# A nanobody against a Shewanella tail protein

Our starting design was a 116-residue nanobody, modelled against a tail protein from Shewanella sp., or possibly one domain of it. Each structure and outcome here comes from a model's prediction, and none from an experiment.

Target sequence: MAATIQIHELTATMAGTDKTSGTVRFKLANDQTVDANNPITIPSTGGILKRSYTKQIRLYCSAAPDTQVDNLRAYADGSNTFGASIDVYASPINPQTAFTANATTWTESTDLFDYTSAAPCDMDAYDTAAITDTGYGGDILKLQMRVGATASSGTLSAETLTFAYDEI

Starting nanobody: EVKLVESGGGLVQPGGSLRLSCAASGSTHKVLTMGWYRQTPGKQRDLVADIKISGRTIYGDSVKGRFTISRDNTKNTVYLQMNSLKPEDTAVYYCYGEFEDDYEYWGQGTQVTVSS

Modelled complex:
């Protein structure tokens, strides 16, 4: 029996909403709603970059594997198509020690698009246990969008974030 | 005080080459993104190219294959090699940097003129 793995956008309590076929939208509010409210505003030239609230994403096993799911990893397609001065920073965090409420303050300098299928984000860096039963597994991927003054206003086209794994 | 200082602009014939340089000084923070924008009178600044601290690059569509951006992280310096220059490349070229503390800074600009 193949496992069913879902991609969850987490709330402040390590409870998530299944976004496997959905959208995670960066906003100036800590909410999971995909709508036009609380958009990231464009800063003045020569000013301070605008930061979204962070997002935290984790894999959830809703149907157990025959043996295990392992080698959890995440990547983008290697091309940032959001446009000028719009970047997303991302890293894995330890789900046991580093999970906190989403905020706009976060020190991270790894660009999401530096993660590729050939050099993915390791989602087993902290939580190394293989997934053998239903429940959350692997690391949390934490992300934040930052917007500079030369960004264009308007709704961005979506970028795809891929989570991959091996099943045995 | 953070300063970005450009050099290397000037007049060149179509098909020619120029190399721009920009050095950042005066900050204790990493420069996460360095790059070049260009502007013609009456228009907004357009991305020419940028380069992340990791070395990943983004180019504007009109310059792909002709321009090459590079950086020396030990000198906080970004370079733009401009080949196969066209009259449409005539603009003021601005260096910019996005720093770890969320501030962005711009150079004063350097004129590049491509004409026969």
């Amino acid at each position: 029996m193949a496992a069913t793995i879902q991609i969850h956008e987490l709330t402040a309590t390590m409870a998530g909403t299944d976004k496997t076929s959905g959208t995670v939208r960066f906003k100036l509010a800590n909410d999971q709603t995909v709508d036009a409210n609380n958009p990231i505003t464009i800063p003045s030239t020569g000013g301070i970059l605008k930061r979204s609230y962070t997002k935290q994403i984790r894999l959830y096993c809703s149907a157990a594997p025959d043996t295990q799911v392992d080698n959890l990893r995440a990547y983008a397609d290697g091309s940032n198509t959001f446009g000028a001065s719009i970047d997303v920073y991302a890293s894995p965090i330890n789900p046991q020690t580093a999970f906190t409420a989403n905020a706009t303050t976060w020190t991270e300098s790894t660009d999401l698009f530096d993660y590729t299928s050939a050099a993915p984000c390791d989602m087993d860096a902290y939580d190394t246990a293989a997934i053998t039963d239903t429940g959350y597994g692997g690391d949390i991927l934490k992300l934040q969008m930052r917007v500079g003054a030369t960004a264009s206003s308007g709704t961005l086209s979506a970028e795809t974030l891929t989570f991959a794994y091996d099943e045995i | 005080e953070v300063k970005l200082v450009e050099s290397g602009g000037g007049l060149v014939q179509p098909g020619g080459s120029l190399r721009l340089s920009c050095a950042a000084s005066g900050s204790t923070h990493k420069v996460l993104t360095m790059g070049w924008y260009r502007q013609t009178p009456g228009k907004q600044r357009d991305l020419v190219a940028d380069i992340k601290i990791s070395g990943r690059t983004i180019y504007g569509d009109s310059v792909k294959g002709r321009f090459t951006i590079s950086r020396d992280n030990t000198k906080n310096t970004v370079y733009l090699q401009m080949n196969s220059l066209k009259p449409e490349d005539t603009a003021v070229y601005y260096c910019y940097g996005e720093f770890e503390d969320d501030y962005e800074y711009w150079g004063q600009g350097t004129q590049v003129t491509v004409s026969s």

Numbering runs sequentially along each chain, without an antibody scheme.

The nanobody sat across strands, loops and a short helix. From CDR2, Lys52 formed a salt bridge with target Asp87, Ser54 hydrogen-bonded to Asp114, and Arg56 paired with Asp111 and Asp114 while resting on Phe113. CDR3 ran along the target loop from Gly46 to Arg51, with backbone hydrogen bonds from Asp102 and Glu104. Leu32 in CDR1 lay against target Tyr89 and Ser109, and framework residues Tyr37 and Trp106 met target Thr150.

Each variant was built on the best design so far, the template, and compared with it. Changes always refer to nanobody residues.

## 1. Arg56Leu/Tyr103Gly

The variant Arg56Leu/Tyr103Gly was predicted to bind much more weakly, and no reliable pose emerged. Leucine could not replace the salt bridges from Arg56 to target Asp111 and Asp114, and glycine removed the CDR3 ring that had rested on target Ile48. Either loss could have been responsible.

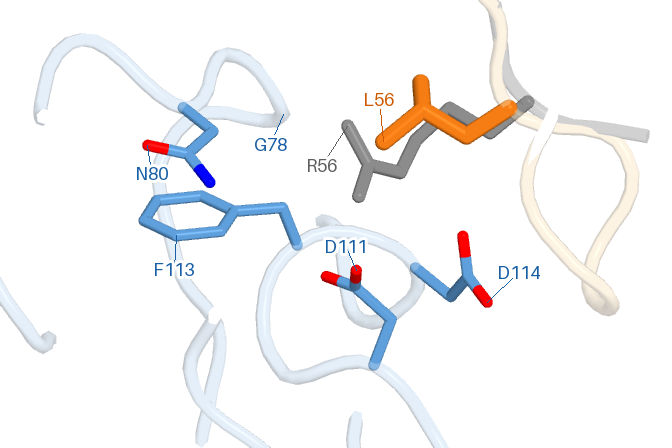
Arg56Leu laid onto the template's pose near target Asp111, Phe113 and Asp114, with the old side chain gray, the new one orange and target residues blue. The close-ups each come from a single predicted structure, whose polar contacts are dashed; the text goes by what most predictions agree on, which may be fewer bonds.

## 2. Ser54Asn

Ser54Asn alone gave much weaker predicted binding. The CDR2 serine had hydrogen-bonded to target Asp114. Asparagine can donate hydrogen bonds too, yet the model could not place this variant with confidence, suggesting that the site suited a short hydroxyl better than a longer amide.

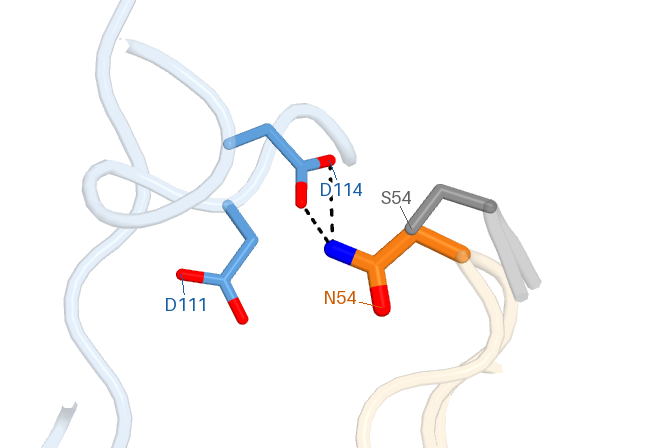
Ser54Asn beside target Asp111 and Asp114.

## 3. Glu100Tyr

With Glu100Tyr in CDR3, the nanobody was predicted to bind far more weakly, and its placement became uncertain. The glutamate had only grazed target Arg51, so the contacts explained little. Losing a negative charge or adding a bulky ring may have mattered.

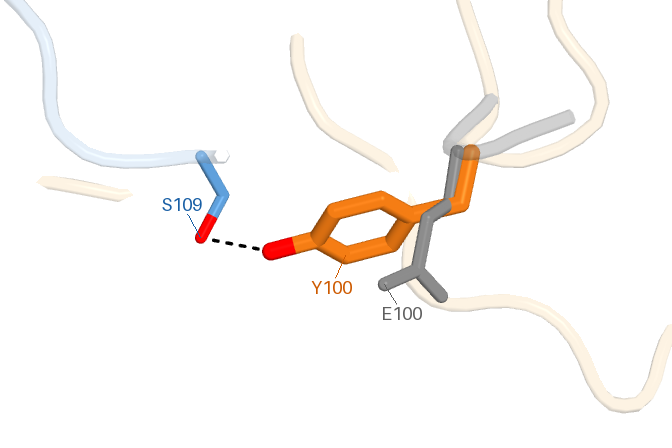
Glu100Tyr with target Ser109.

## 4. Tyr103Leu

Tyr103Leu was predicted to bind more weakly. The tyrosine had lain against target Ile48, and although leucine kept the position hydrophobic, no dependable pose resulted. Perhaps a broad, flat ring covered that isoleucine better than a branched chain could.

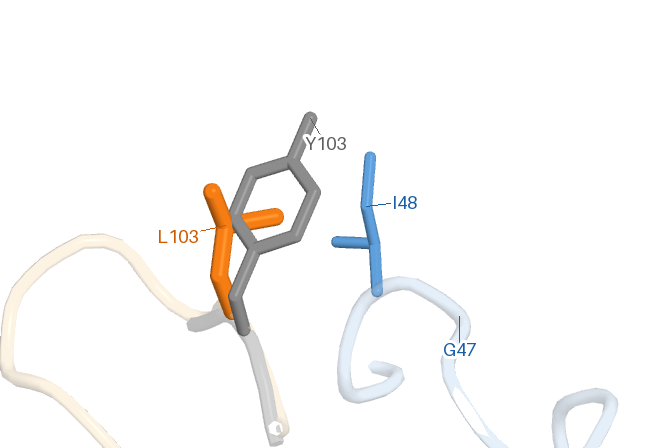
Tyr103Leu next to target Gly47 and Ile48.

## 5. Leu32Tyr/Thr33Phe/Tyr103Phe

For Leu32Tyr/Thr33Phe/Tyr103Phe, predicted binding fell sharply, leaving no trustworthy pose. In CDR1, Leu32 had fitted against target Tyr89 and Ser109, while Thr33 skimmed Asp87 and Tyr89. Two new rings may have crowded that surface, though the hydroxyl lost at position 103 could also have counted.

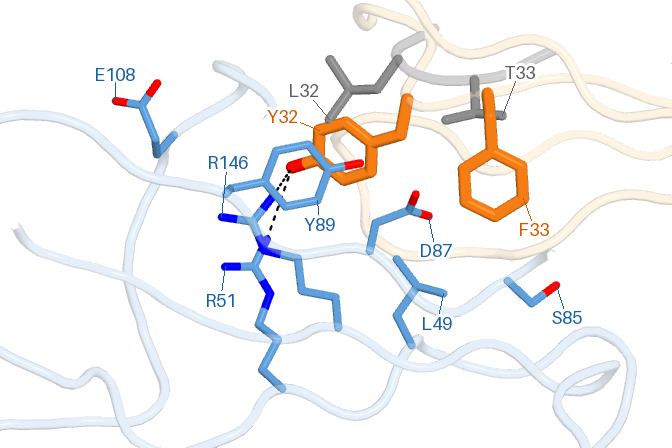
Leu32Tyr and Thr33Phe, with target residues including Asp87, Tyr89 and Arg146.

## 6. Thr33Ser

Thr33Ser was predicted to bind more weakly. It removed just one methyl group from a residue in faint contact with target Asp87 and Tyr89, yet the pose became unreliable. Such light contact hardly explained the result; the branched threonine may have helped shape CDR1.

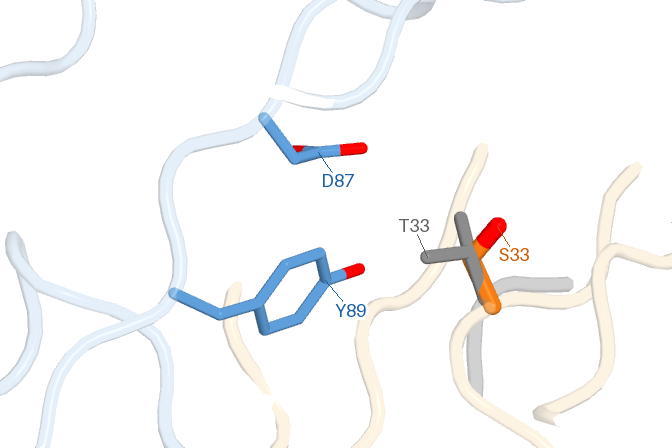
Thr33Ser near target Asp87 and Tyr89.

## 7. Arg56Trp/Glu98Tyr/Asp102Ile

Much weaker binding was predicted for Arg56Trp/Glu98Tyr/Asp102Ile, which the model could not position confidently. Gone were the charges that had paired Arg56 with target Asp111 and Asp114, and Asp102 with target Arg51. Glu98 had leaned on target Leu49 close to the like-charged Asp87, but any relief from neutralizing it did not rescue the combination.

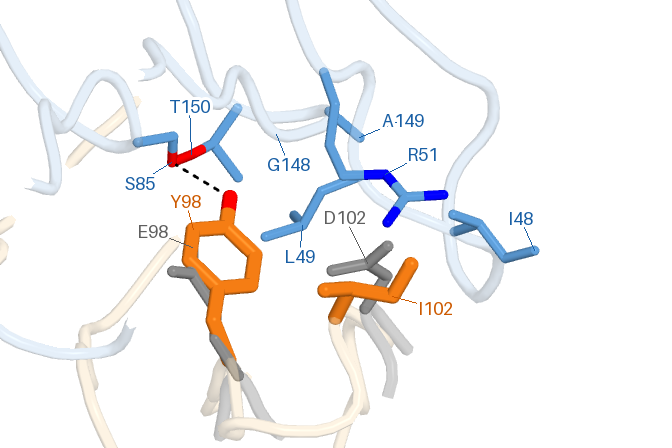
Asp102Ile and Glu98Tyr, with target residues including Leu49, Arg51 and Thr150.

## 8. Lys30Arg/Ile53Leu/Phe99Tyr

Lys30Arg/Ile53Leu/Phe99Tyr was predicted to bind more tightly and became the template. In CDR1, Lys30 had only brushed target Ser109, whereas arginine, with its longer reach and extra donors, hydrogen-bonded to it. Positions 53 in CDR2 and 99 in CDR3 made no lasting target contact before or after. The new bond was a plausible contributor, but the three changes were never separated.

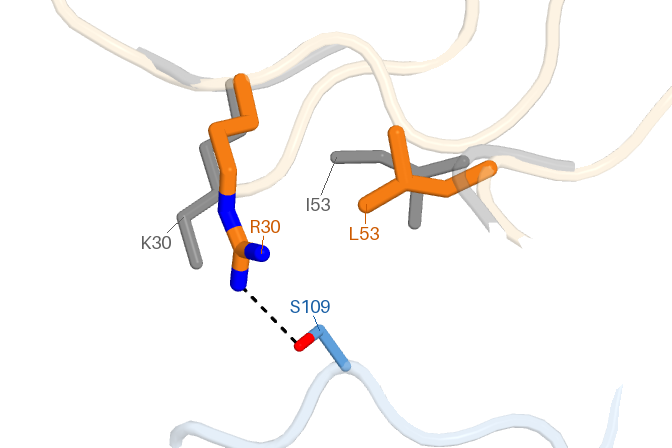
Lys30Arg and Ile53Leu, with target Ser109.

## 9. Leu32Val/Asp102Arg/Glu104Asp

The variant Leu32Val/Asp102Arg/Glu104Asp was predicted to bind far more weakly and lacked a credible pose. Arginine put a positive charge where Asp102 had paired with target Arg51, inviting repulsion. The other changes shortened Leu32, which had reached target Tyr89, and Glu104, whose backbone had bonded to target Gly47. Their separate effects remained unknown.

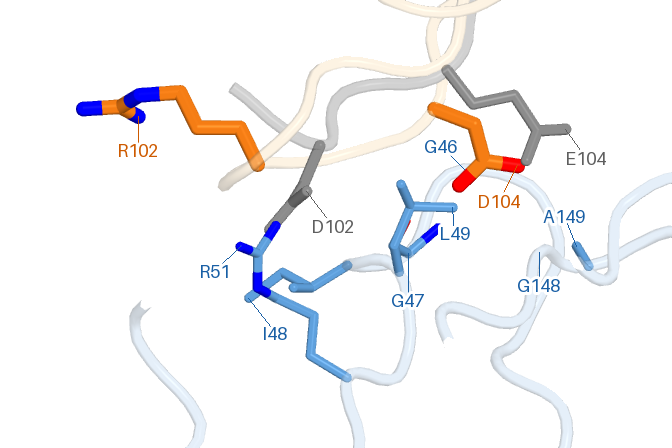
Asp102Arg and Glu104Asp, with target residues including Gly47, Leu49 and Arg51.

## 10. Lys52Arg

Lys52Arg weakened predicted binding. Arginine kept the lysine's salt bridge to target Asp87 and added another to Asp111, so the contacts did not account for the decline. Possibly the larger group fitted less well beside Arg56, which already paired with Asp111 in the template. An extra salt bridge did not guarantee a better design.

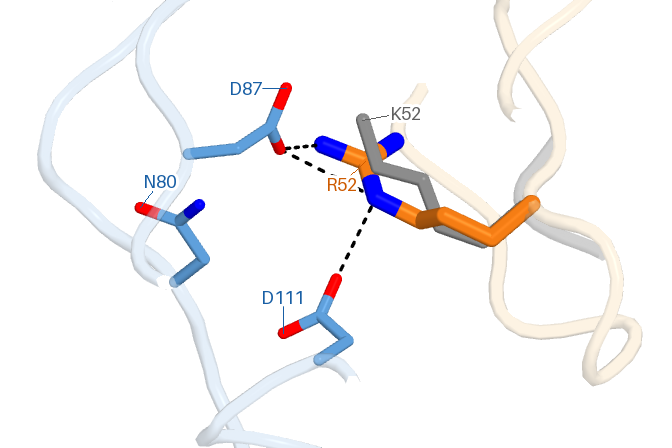
Lys52Arg with target Asn80, Asp87 and Asp111.

## 11. Ser54Tyr/Ile58Val/Glu100Thr

With Ser54Tyr/Ile58Val/Glu100Thr, predicted binding was much weaker and the pose unresolved. A large ring replaced the serine bonded to target Asp114, while Ile58 in CDR2 and Glu100 had only lightly touched target Asn80 and Arg51, respectively. Single changes at 54 and 100 had each been costly, so both were suspects.

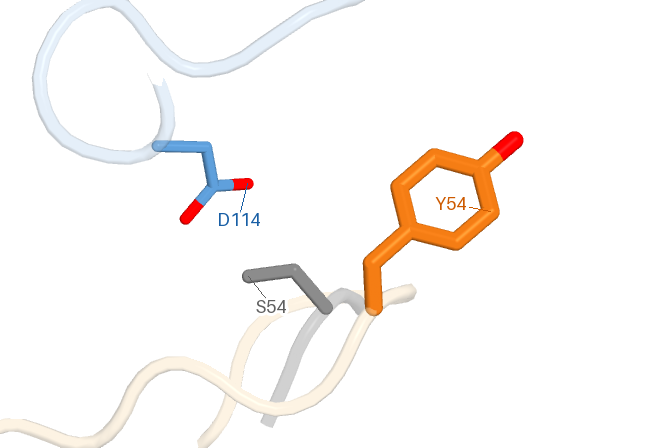
Ser54Tyr beside target Asp114.

## 12. Lys52Tyr/Arg56His/Glu100Ala

Lys52Tyr/Arg56His/Glu100Ala was predicted to bind much more weakly, with no convincing placement. Tyrosine and a mostly neutral histidine replaced the two positive residues facing target Asp87, Asp111 and Asp114. That probably left the acidic patch poorly matched, although losing Glu100 may have contributed.

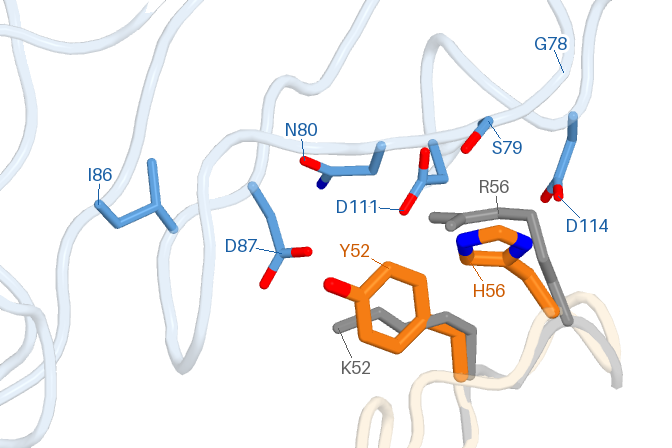
Arg56His and Lys52Tyr laid onto the template's pose, near target Asp87, Asp111 and Asp114.

## 13. Arg30Phe

On its own, Arg30Phe led to far weaker predicted binding and an uncertain pose. Phenylalanine could not reproduce the arginine's hydrogen bond to target Ser109. More broadly, this edge of the interface may have preferred a flexible, charged side chain to a hydrophobic ring.

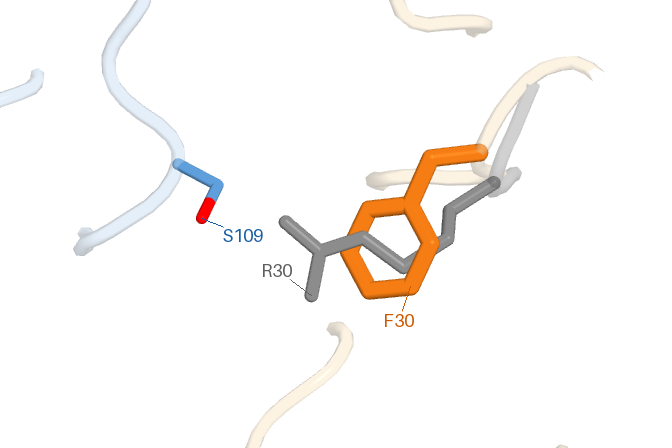
Arg30Phe next to target Ser109.

## 14. Asp102Gly

Asp102Gly was predicted to bind more tightly, and it was carried forward. Glycine gave up the salt bridge to target Arg51 and the packing against Ile48, Leu49 and Arg51, keeping only the backbone hydrogen bond to Leu49. Meanwhile, the nanobody's Glu104 gained contact with target Leu49 and Gly148. The salt bridge was evidently dispensable, and removing the aspartate may have let CDR3 settle better.

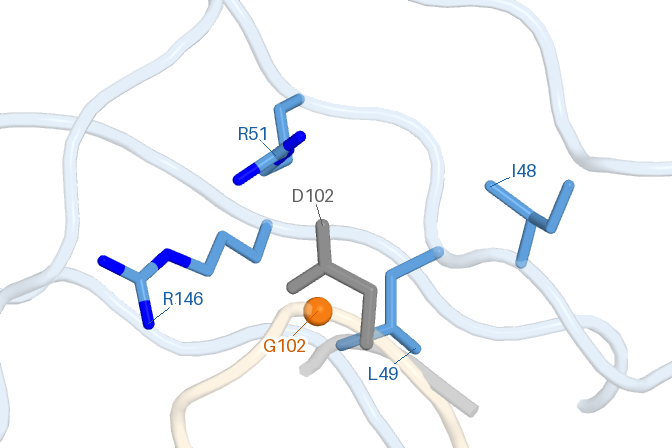
Asp102Gly with target Ile48, Leu49, Arg51 and Arg146.

## 15. Val31Ile/Gly102Gln

Tighter binding was predicted for Val31Ile/Gly102Gln, which became the template. Glutamine retained the backbone bond to target Leu49, added hydrogen bonds to Arg51 and the backbone of the target's Trp106, and rested against Arg146. A neutral amide can both donate and accept, which suited those partners.

Elsewhere, Glu100 came to lie against target Ser109 while Arg30 lost its bond there, so that bond was not essential. Position 31 in CDR1 had no steady target contact in either form, making glutamine the likelier contributor, though it was not tested alone.

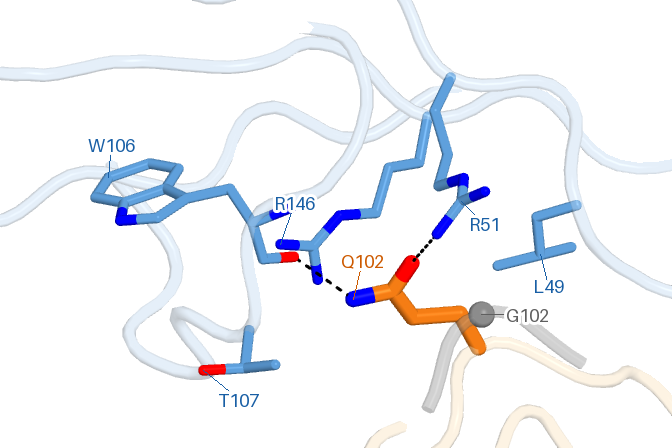
Gly102Gln among target Leu49, Arg51, Trp106 and Arg146.

## 16. Arg30Thr/Gln102His

Arg30Thr/Gln102His was predicted to bind more weakly. Histidine kept the glutamine's contacts, adding a hydrogen bond to target Arg146 and packing against Arg51. However, threonine lost the arginine's slight touch on target Ser109, and Glu100 lost both its hydrogen bond and its packing there. Those losses may have outweighed the gains, but neither change could be blamed alone.

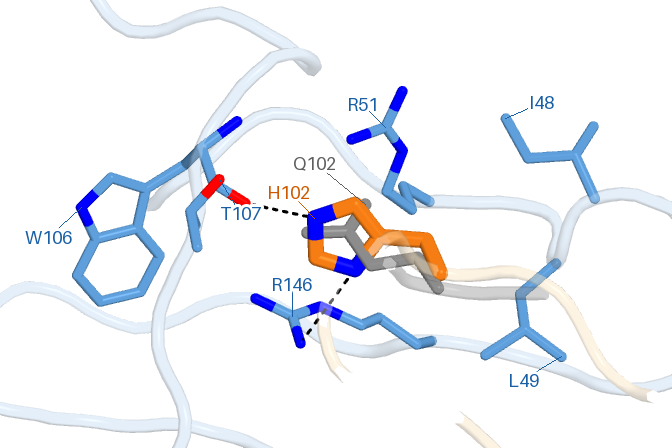
Gln102His with target Leu49, Arg51, Trp106 and Arg146.

## 17. Leu32Ser/Thr33Leu/Arg56Thr

Predicted binding dropped steeply with Leu32Ser/Thr33Leu/Arg56Thr, and no reliable pose was found. Serine offered little surface to target Tyr89, leucine added bulk near Asp87, and threonine could not form the salt bridges to Asp111 and Asp114. Any of these might have unsettled the interface.

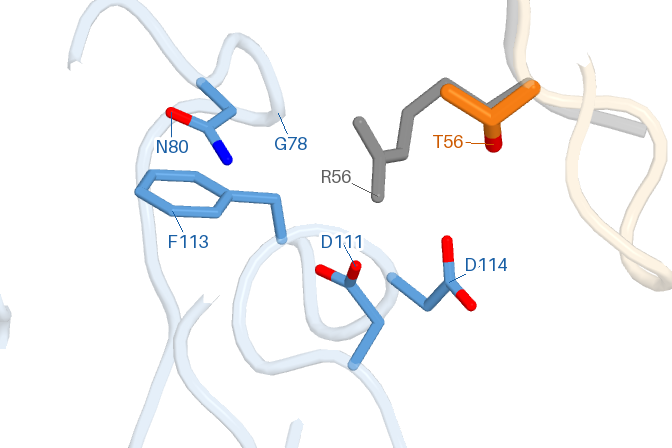
Arg56Thr laid onto the template's pose, near target Asp111, Phe113 and Asp114.

## What this target wants from a binder

The best design was variant 15, carrying Lys30Arg/Val31Ile/Ile53Leu/Asp102Gln/Phe99Tyr. It had a confidently modelled interface and was predicted to bind far more tightly than the start.

Final nanobody: EVKLVESGGGLVQPGGSLRLSCAASGSTHRILTMGWYRQTPGKQRDLVADIKLSGRTIYGDSVKGRFTISRDNTKNTVYLQMNSLKPEDTAVYYCYGEYEDQYEYWGQGTQVTVSS

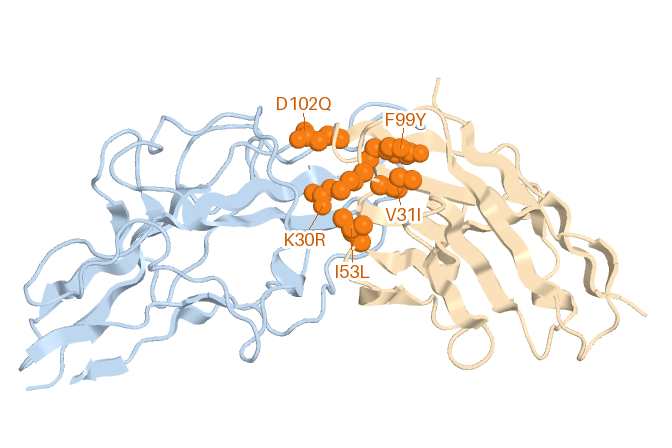
The final complex, with the target pale blue, the nanobody pale orange and side chains that differ from the start as orange spheres.

Against the target's acidic patch of Asp87, Asp111 and Asp114, the predictions favored Lys52 and Arg56, with the small hydroxyl of Ser54. Every variant lacking Arg56 fared much worse, although each carried other changes too.

Along the target loop, they favored CDR3 backbone bonds from positions 102 and 104 to Leu49 and Gly47, with Tyr103 covering Ile48. Position 102 did well as glycine, and the best design used neutral, polar glutamine to reach target Arg51, Trp106 and Arg146.

Around target Tyr89 and Ser109, the favored arrangement had hydrophobic Leu32, compact Thr33, acidic Glu100 and a long, basic Arg30. Framework Tyr37 and Trp106 stayed against target Thr150 but were never varied.

The predictions argued against aromatic rings at 30 or 100, larger residues at 54, serine at 33, leucine at 103 and arginine at 52. Less directly, they also discouraged a positive charge at 102 and removing the positive charges that faced the target's aspartates.